Mutations in a minibinder against an FdxN element excision controlling factor protein

The target was the FdxN element excision controlling factor protein from Bacteroidota.

Target sequence: MSEKRERYRQILLDLLQQWAAYTPVNLSEAEGQIIADLQRDHFQLVRLGWQGDAFVHNTVFHFDIKEDGKIWIQANWTDTDIAADLVSRGVEKNDIVLGFQPPRYRPYTGYATA

Starting binder: GFYSKKDEKIVLKVMEKAKKIHKKEFGDEDLDGFEDYLEQAFEQWRKNGFSPEKFVKIVYNNYPEAFKDHLDELLELAR

The predicted pose of the binder on its target:
């Protein structure tokens, strides 16, 4: 089981590192942080810090790999279709769940329902 | 902040239209959950300084079925 799961871990880390290296123009003083629990396979990209007089603390992405090996997209606060991006990186569509959607909407997405 | 009063007015109009679309497509049953999501998206918009168009695209990425054939309408409203 571990080869596919390890491949998915690496895909997620590579995706998060790519996004963490990007600095939005309007948030140039806030940093991107990858927060990962590799024992439980919880992965976040967070942007945080003071930008002028505003304290920025935002989740950009949150992914989980569940015990069955599926990737749950729990948050996507970008205008990128991150599920399609995961597919382009080699994740199977049936291994992706749009976790932020109510369960009754998931059958219409073309991804897994759970 | 990172946003203008003009853009805030546009985003609020988009949110109202999105709620009407969701109610039409799915009825009242899940409307509270969608409204909670829109409030979270609005807070993210305020914190990140997104354009109103980017706000629409983010919501669509998360709820494409709720918008169905209305994406262009929401994008036009956001312009």
């Amino acid at each position: 089981m571990s080869e596919k799961r390890e491949r998915y871990r690496q895909i997620l880390l590579d995706l998060l590192q790519q996004w963490a290296a990007y600095t939005p123009v309007n948030l140039s003083e806030a940093e991107g942080q990858i927060i990962a629990d590799l024992q439980r396979d919880h992965f976040q990209l967070v942007r945080l810090g003071w930008q002028g007089d505003a304290f920025v603390h935002n989740t950009v992405f949150h992914f989980d790999i569940k015990e069955d090996g599926k990737i749950w997209i729990q948050a996507n606060w970008t205008d990128t279709d991150i599920a399609a991006d995961l597919v382009s990186r080699g994740v199977e569509k049936n291994d992706i769940v749009l976790g932020f959607q109510p369960p009754r909407y998931r059958p219409y997405t073309g991804y897994a329902t759970a | 902040g990172f946003y203008s009063k003009k853009d805030e007015k546009i985003v609020l109009k988009v949110m109202e239209k999105a709620k009407k679309i969701h109610k039409k497509e799915f009825g009242d049953e899940d409307l509270d959950g969608f409204e909670d999501y829109l409030e979270q998206a609005f807070e993210q918009w305020r914190k990140n300084g997104f354009s109103p168009e980017k706000f629409v695209k983010i919501v669509y990425n998360n709820y494409p079925e709720a918008f169905k054939d209305h994406l262009d309408e929401l994008l036009e409203l956001a312009r």

All structures and outcomes here were computed, so the rankings reflect predicted interfaces rather than measured affinities.

Variant 1. The starting binder received p.Glu29Asp/p.Lys57Tyr/p.Ile58Gln. In helix 3, Ile58 had rested against target Trp77, Thr78 and Asp79, and Lys57 had grazed Asp79; Glu29, in helix 2, had no lasting contact. The variant ranked far worse and was dropped. It could not be placed reliably on the target. Losing nonpolar packing at 58 was one possible cause, though no mutation was isolated.

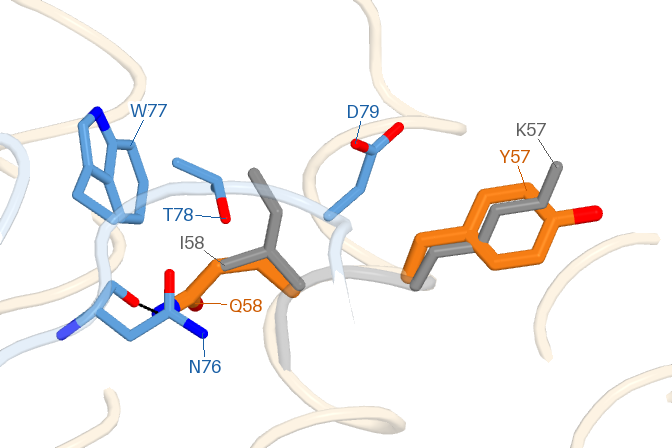
Binder p.Lys57Tyr/p.Ile58Gln near target Trp77, Thr78 and Asp79, with old side chains gray, new ones orange and target residues blue. Dashes in these pictures mark polar contacts in a single prediction; the text counts only contacts that most of the models share.

Variant 2. Next came p.Gly1Ser/p.Phe26Met/p.Phe50Trp. Gly1 had no steady partner, Phe26 in helix 1 had leaned on target Tyr105, and loop residue Phe50 had brushed target Trp77. Binding was predicted to improve, making this the running best. Met26 kept Tyr105 and added a backbone hydrogen bond to target Arg104, while Trp50 settled against Trp77. Both the flexible methionine and the larger ring may have helped.

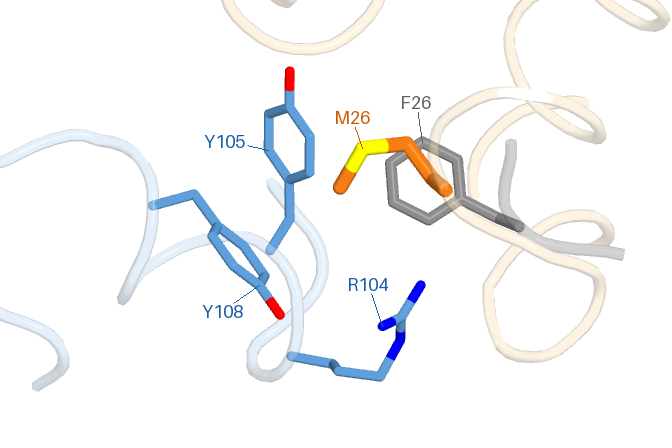
Binder p.Phe26Met beside target Arg104, Tyr105 and Tyr108.

Variant 3. The mutation p.Lys54Pro replaced a helix 3 residue that only skimmed target Asp79. It ranked far worse and was discarded. No dependable bound model emerged. Proline lacks a backbone amide hydrogen and may have distorted this interface helix.

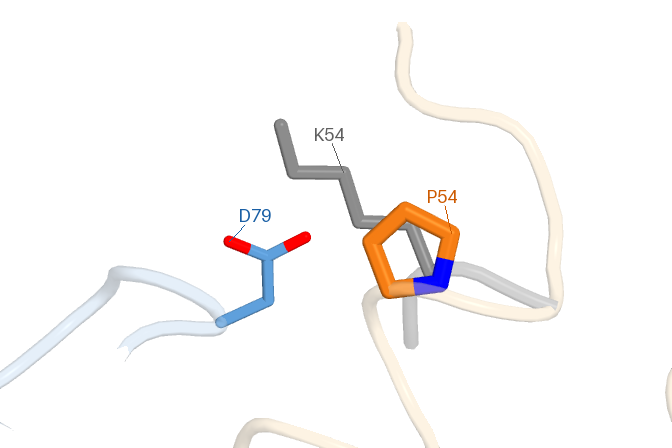
Binder p.Lys54Pro near target Asp79.

Variant 4. This variant combined p.Glu29Leu/p.Lys54Asn/p.Glu65Asp. In the running best, Glu29 formed a salt bridge with target Arg104, Lys54 grazed target Asp79, and loop residue Glu65 lay against target Tyr105 and Tyr108. Predicted binding was severely impaired, and none was kept. The binder's placement became uncertain. A lost charge pair, a poorer helix former at 54 or shorter reach at 65 could each have contributed.

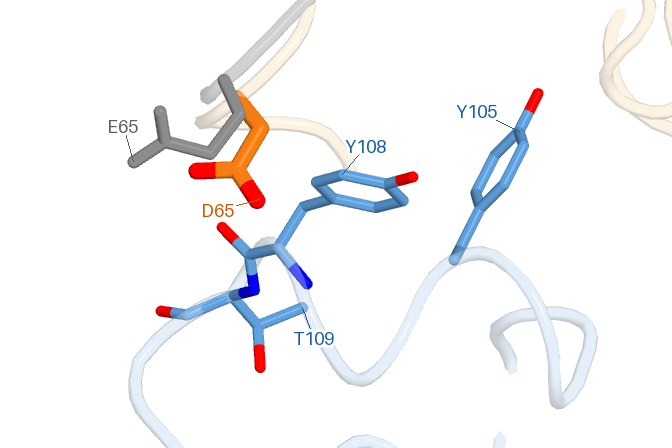
Binder p.Glu65Asp beside target Tyr105, Tyr108 and Thr109.

Variant 5. In helix 2, p.Gln40Phe altered a residue lying against target Trp77. The result ranked worse, so Gln40 stayed. Phe40 still met Trp77, and small gains appeared elsewhere; the contacts did not explain the decline.

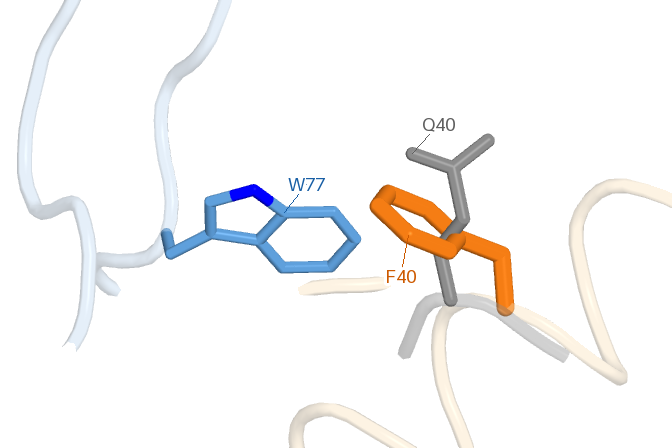
Binder p.Gln40Phe beside target Trp77.

Variant 6. The mutation p.Asp30Glu lengthened a helix 2 residue that touched target Arg104 and formed a salt bridge with it. The ranking was essentially unchanged, and Asp30 remained. Glu30 kept the bridge and reached target Tyr105, but binder Met26 lost its hydrogen bond to Arg104, perhaps offsetting the gain.

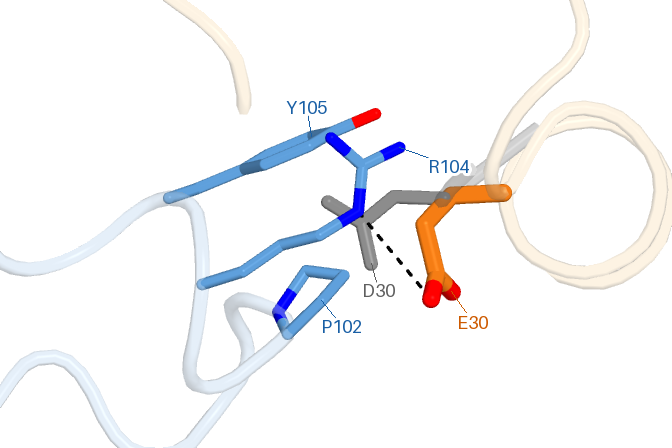
Binder p.Asp30Glu near target Pro102, Arg104 and Tyr105.

Variant 7. Here the mutations were p.Met26Phe/p.Gly49Pro/p.Ile58Leu. Met26 had engaged target Arg104 and Tyr105, the loop backbone at Gly49 had hydrogen-bonded to target Asn26, and Ile58 had covered target Trp77 to Asp79. The combination ranked far worse and was abandoned. No trustworthy binding arrangement was found. Phe26 had been tolerated in the starting binder, so a stiffened loop or altered branching at 58 seemed likelier causes.

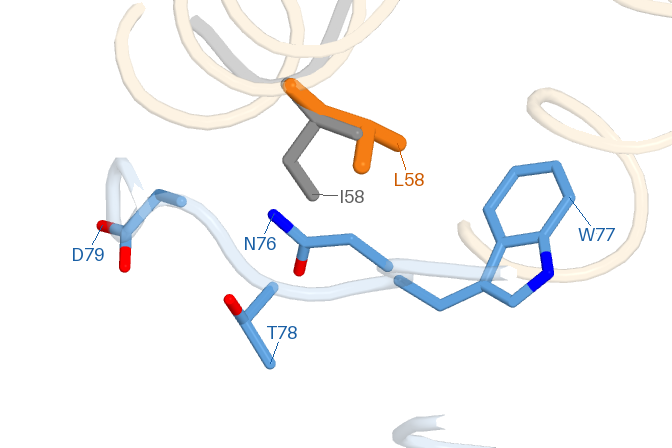
Binder p.Ile58Leu beside target Trp77, Thr78 and Asp79.

Variant 8. In the loop after helix 3, p.Pro64Lys replaced a residue in marginal contact with target Tyr105. This was predicted to improve binding and became the running best. Lys64 formed a salt bridge with target Asp81, which binder Asn61 now also touched. Pairing with that acidic side chain probably accounted for the gain.

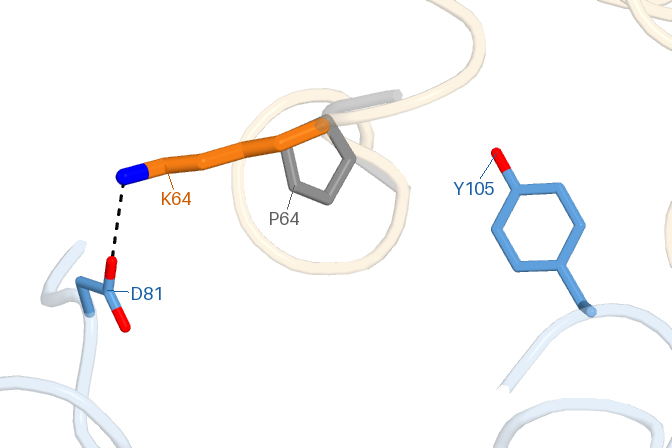
Binder p.Pro64Lys near target Asp81 and Tyr105.

Variant 9. The next set was p.Asp30Leu/p.Trp45Phe/p.Ile58Val. Asp30 had paired with target Arg104, Trp45 in helix 2 had no stable contact, and Ile58 had lain over target Trp77 to Asp79. The variant ranked better, and all three were carried forward. Leu30 gave up the salt bridge but nestled against target Arg104, Tyr105 and Tyr108. Val58 kept isoleucine's partners, and Phe45 stayed off the interface. Nonpolar coverage of the tyrosines may have helped, though its share was not isolated.

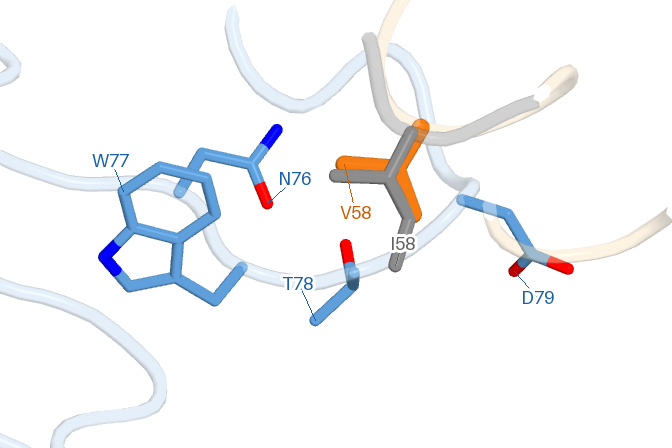
Binder p.Ile58Val beside target Trp77, Thr78 and Asp79.

Variant 10. The loop mutation p.Tyr63Asn removed a ring that had rested against target Phe100, Gln101 and Tyr105. Predicted binding improved, giving a new running best. Asn63 hydrogen-bonded to Gln101, and neighboring Asn62 gained a hydrogen bond to the backbone of target Thr78. The smaller side chain perhaps let the end of helix 3 seat more closely.

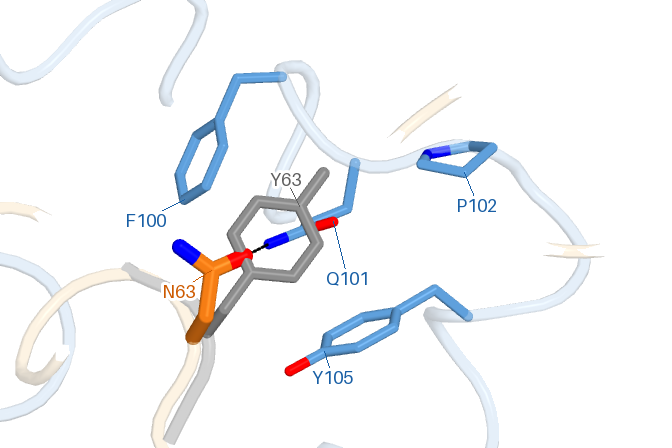
Binder p.Tyr63Asn near target Phe100, Gln101 and Tyr105.

Variant 11. At the end of helix 3, p.Asn62His changed a residue that hydrogen-bonded to target Asn76, Thr78 and Gln101 and touched Phe100. It ranked far worse and was rejected. His62 kept those partners, but binder Val58 lost target Thr78, and binder Asn61 lost packing with target Asp79 and Asp81. The bulkier ring may have displaced its neighbors.

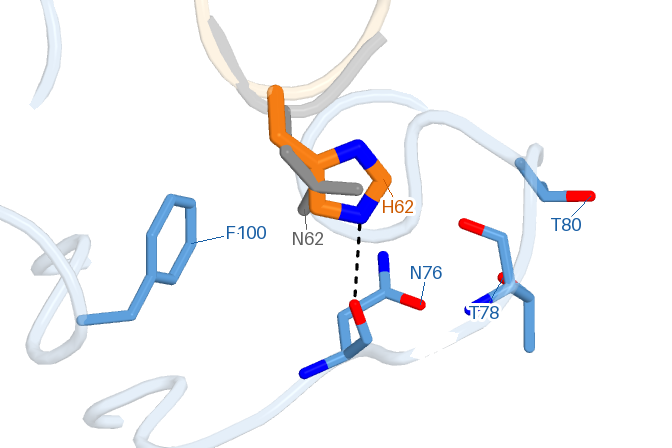
Binder p.Asn62His among target Asn76, Thr78 and Phe100.

Variant 12. The same Asn62, with the same partners, was replaced in p.Asn62Ser. Predicted binding was about level, and asparagine was retained. Ser62 lost the bonds to target Asn76 and Thr78 but kept Phe100 and the backbone bond to Gln101, while binder Tyr37 reached Phe100. Small size apparently mattered more here than the lost bonds.

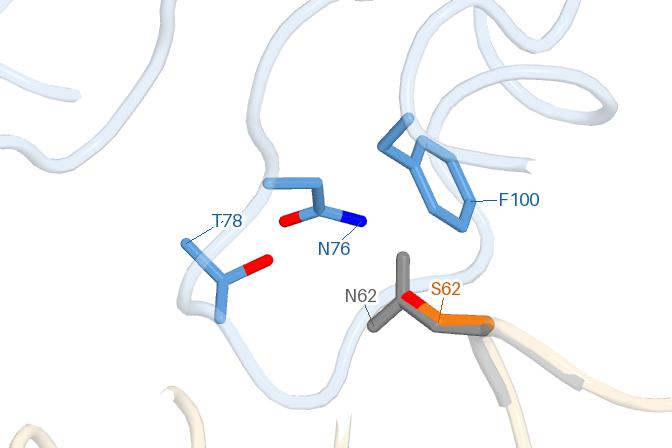
Binder p.Asn62Ser among target Asn76, Thr78 and Phe100.

Variant 13. This variant carried p.Gln44Met/p.Asn62Asp/p.Lys64Glu. Gln44 in helix 2 had flanked target Trp77, Asn62 had bonded to target Asn76, Thr78 and Gln101, and Lys64 had paired with target Asp81. The set was predicted to impair binding greatly and was dropped. Met44 kept Trp77 and added target Asn58, Asp62 lost Asn76 and Thr78, and Glu64 sat close to the like-charged Asp81. Repulsion from this acidic loop was a plausible cause, though not tested separately.

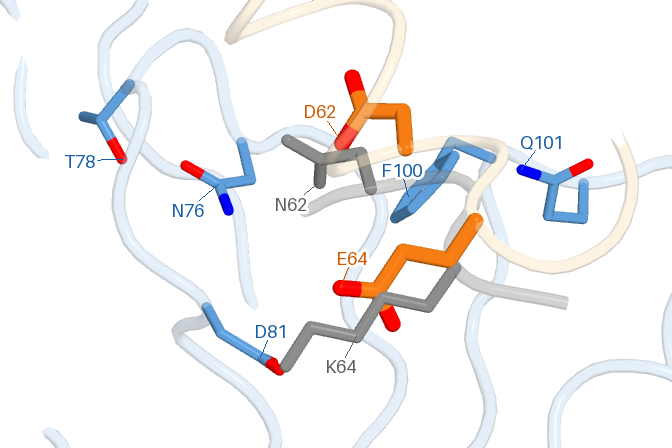
Binder p.Asn62Asp/p.Lys64Glu near target Asn76, Thr78, Asp81 and Phe100.

Variant 14. With p.Met26Trp, the helix 1 residue lying against target Tyr105 and Tyr108 was enlarged. The variant ranked worse, so Met26 stayed. Trp26 touched both tyrosines, but binder Leu30 lost Tyr105 and binder Asn62 lost target Thr78. A large rigid ring may have fitted less well than a flexible chain.

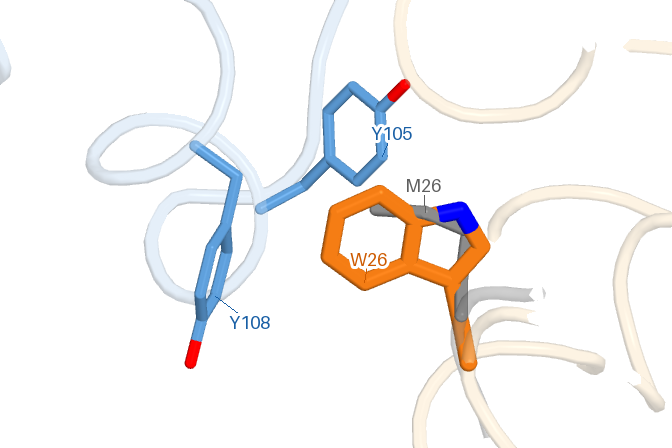
Binder p.Met26Trp beside target Tyr105 and Tyr108.

Variant 15. The mutation p.Ala66Trp fell on a loop residue that just reached target Tyr105. It was predicted to impair binding and was not kept. Trp66 lay against Tyr105, while binder Glu65 lost its hydrogen bond and packing there. The new ring seemed to crowd out a more useful contact.

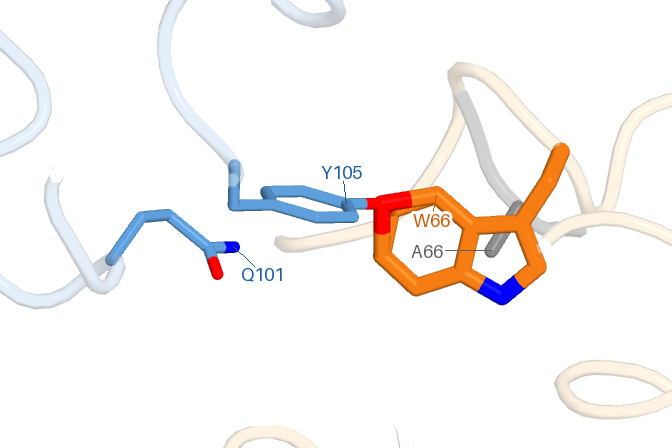
Binder p.Ala66Trp near target Gln101 and Tyr105.

Variant 16. The mutations were p.Glu29Met/p.Leu30Val/p.Glu65Leu. Glu29 had formed a salt bridge with target Arg104, Leu30 had touched Arg104 and Tyr105, and Glu65 had hydrogen-bonded to Tyr105 while reaching target Tyr108 and Thr109. This ranked far worse, leaving the running best unchanged. Met29 held Arg104 only by a backbone bond, Val30 kept only Tyr105, and Leu65 only Tyr108. These losses probably weakened the modelled grip on this target helix.

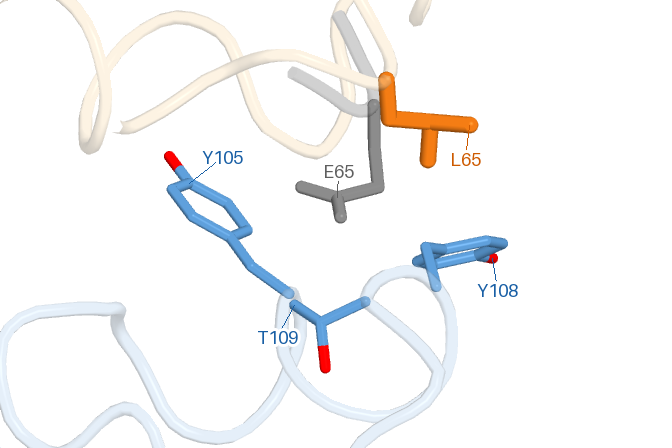
Binder p.Glu65Leu beside target Tyr105, Tyr108 and Thr109.

The overall best was variant 10, which ranked far better than the start and had a confidently predicted interface. It carried p.Gly1Ser/p.Phe26Met/p.Asp30Leu/p.Trp45Phe/p.Phe50Trp/p.Ile58Val/p.Tyr63Asn/p.Pro64Lys.

Final binder: SFYSKKDEKIVLKVMEKAKKIHKKEMGDELLDGFEDYLEQAFEQFRKNGWSPEKFVKVVYNNNKEAFKDHLDELLELAR

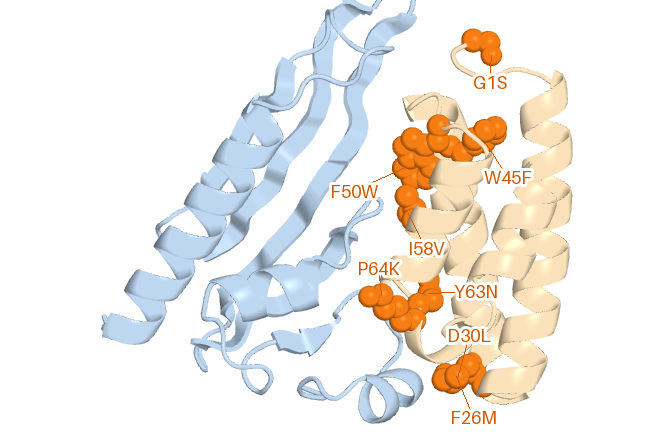
The final complex, with the target pale blue, the binder pale orange and side chains that differ from the start as orange spheres.

The predictions favored a binder that surrounded target Trp77 with Tyr37, Gln40, Ala41, Gln44 and Trp50. Along the target's Asn76 to Asp81 stretch and at Phe100 and Gln101, they favored small neutral polar residues at binder positions 62 and 63 and a positive charge at 64. Beta-branched nonpolar residues were tolerated at binder position 58. Against target Arg104, Tyr105 and Tyr108, the preferred set was flexible Met26, nonpolar Leu30 and glutamates at 29 and 65, although the evidence for the last three came from combined mutations. Binder Phe2, Lys47, Asn48 and Asn61 also made contacts but were never varied. The predictions disfavored proline within helix 3, the rings tried at 40, 62 and 66, tryptophan at 26 and, less certainly, negative charge facing target Asp81.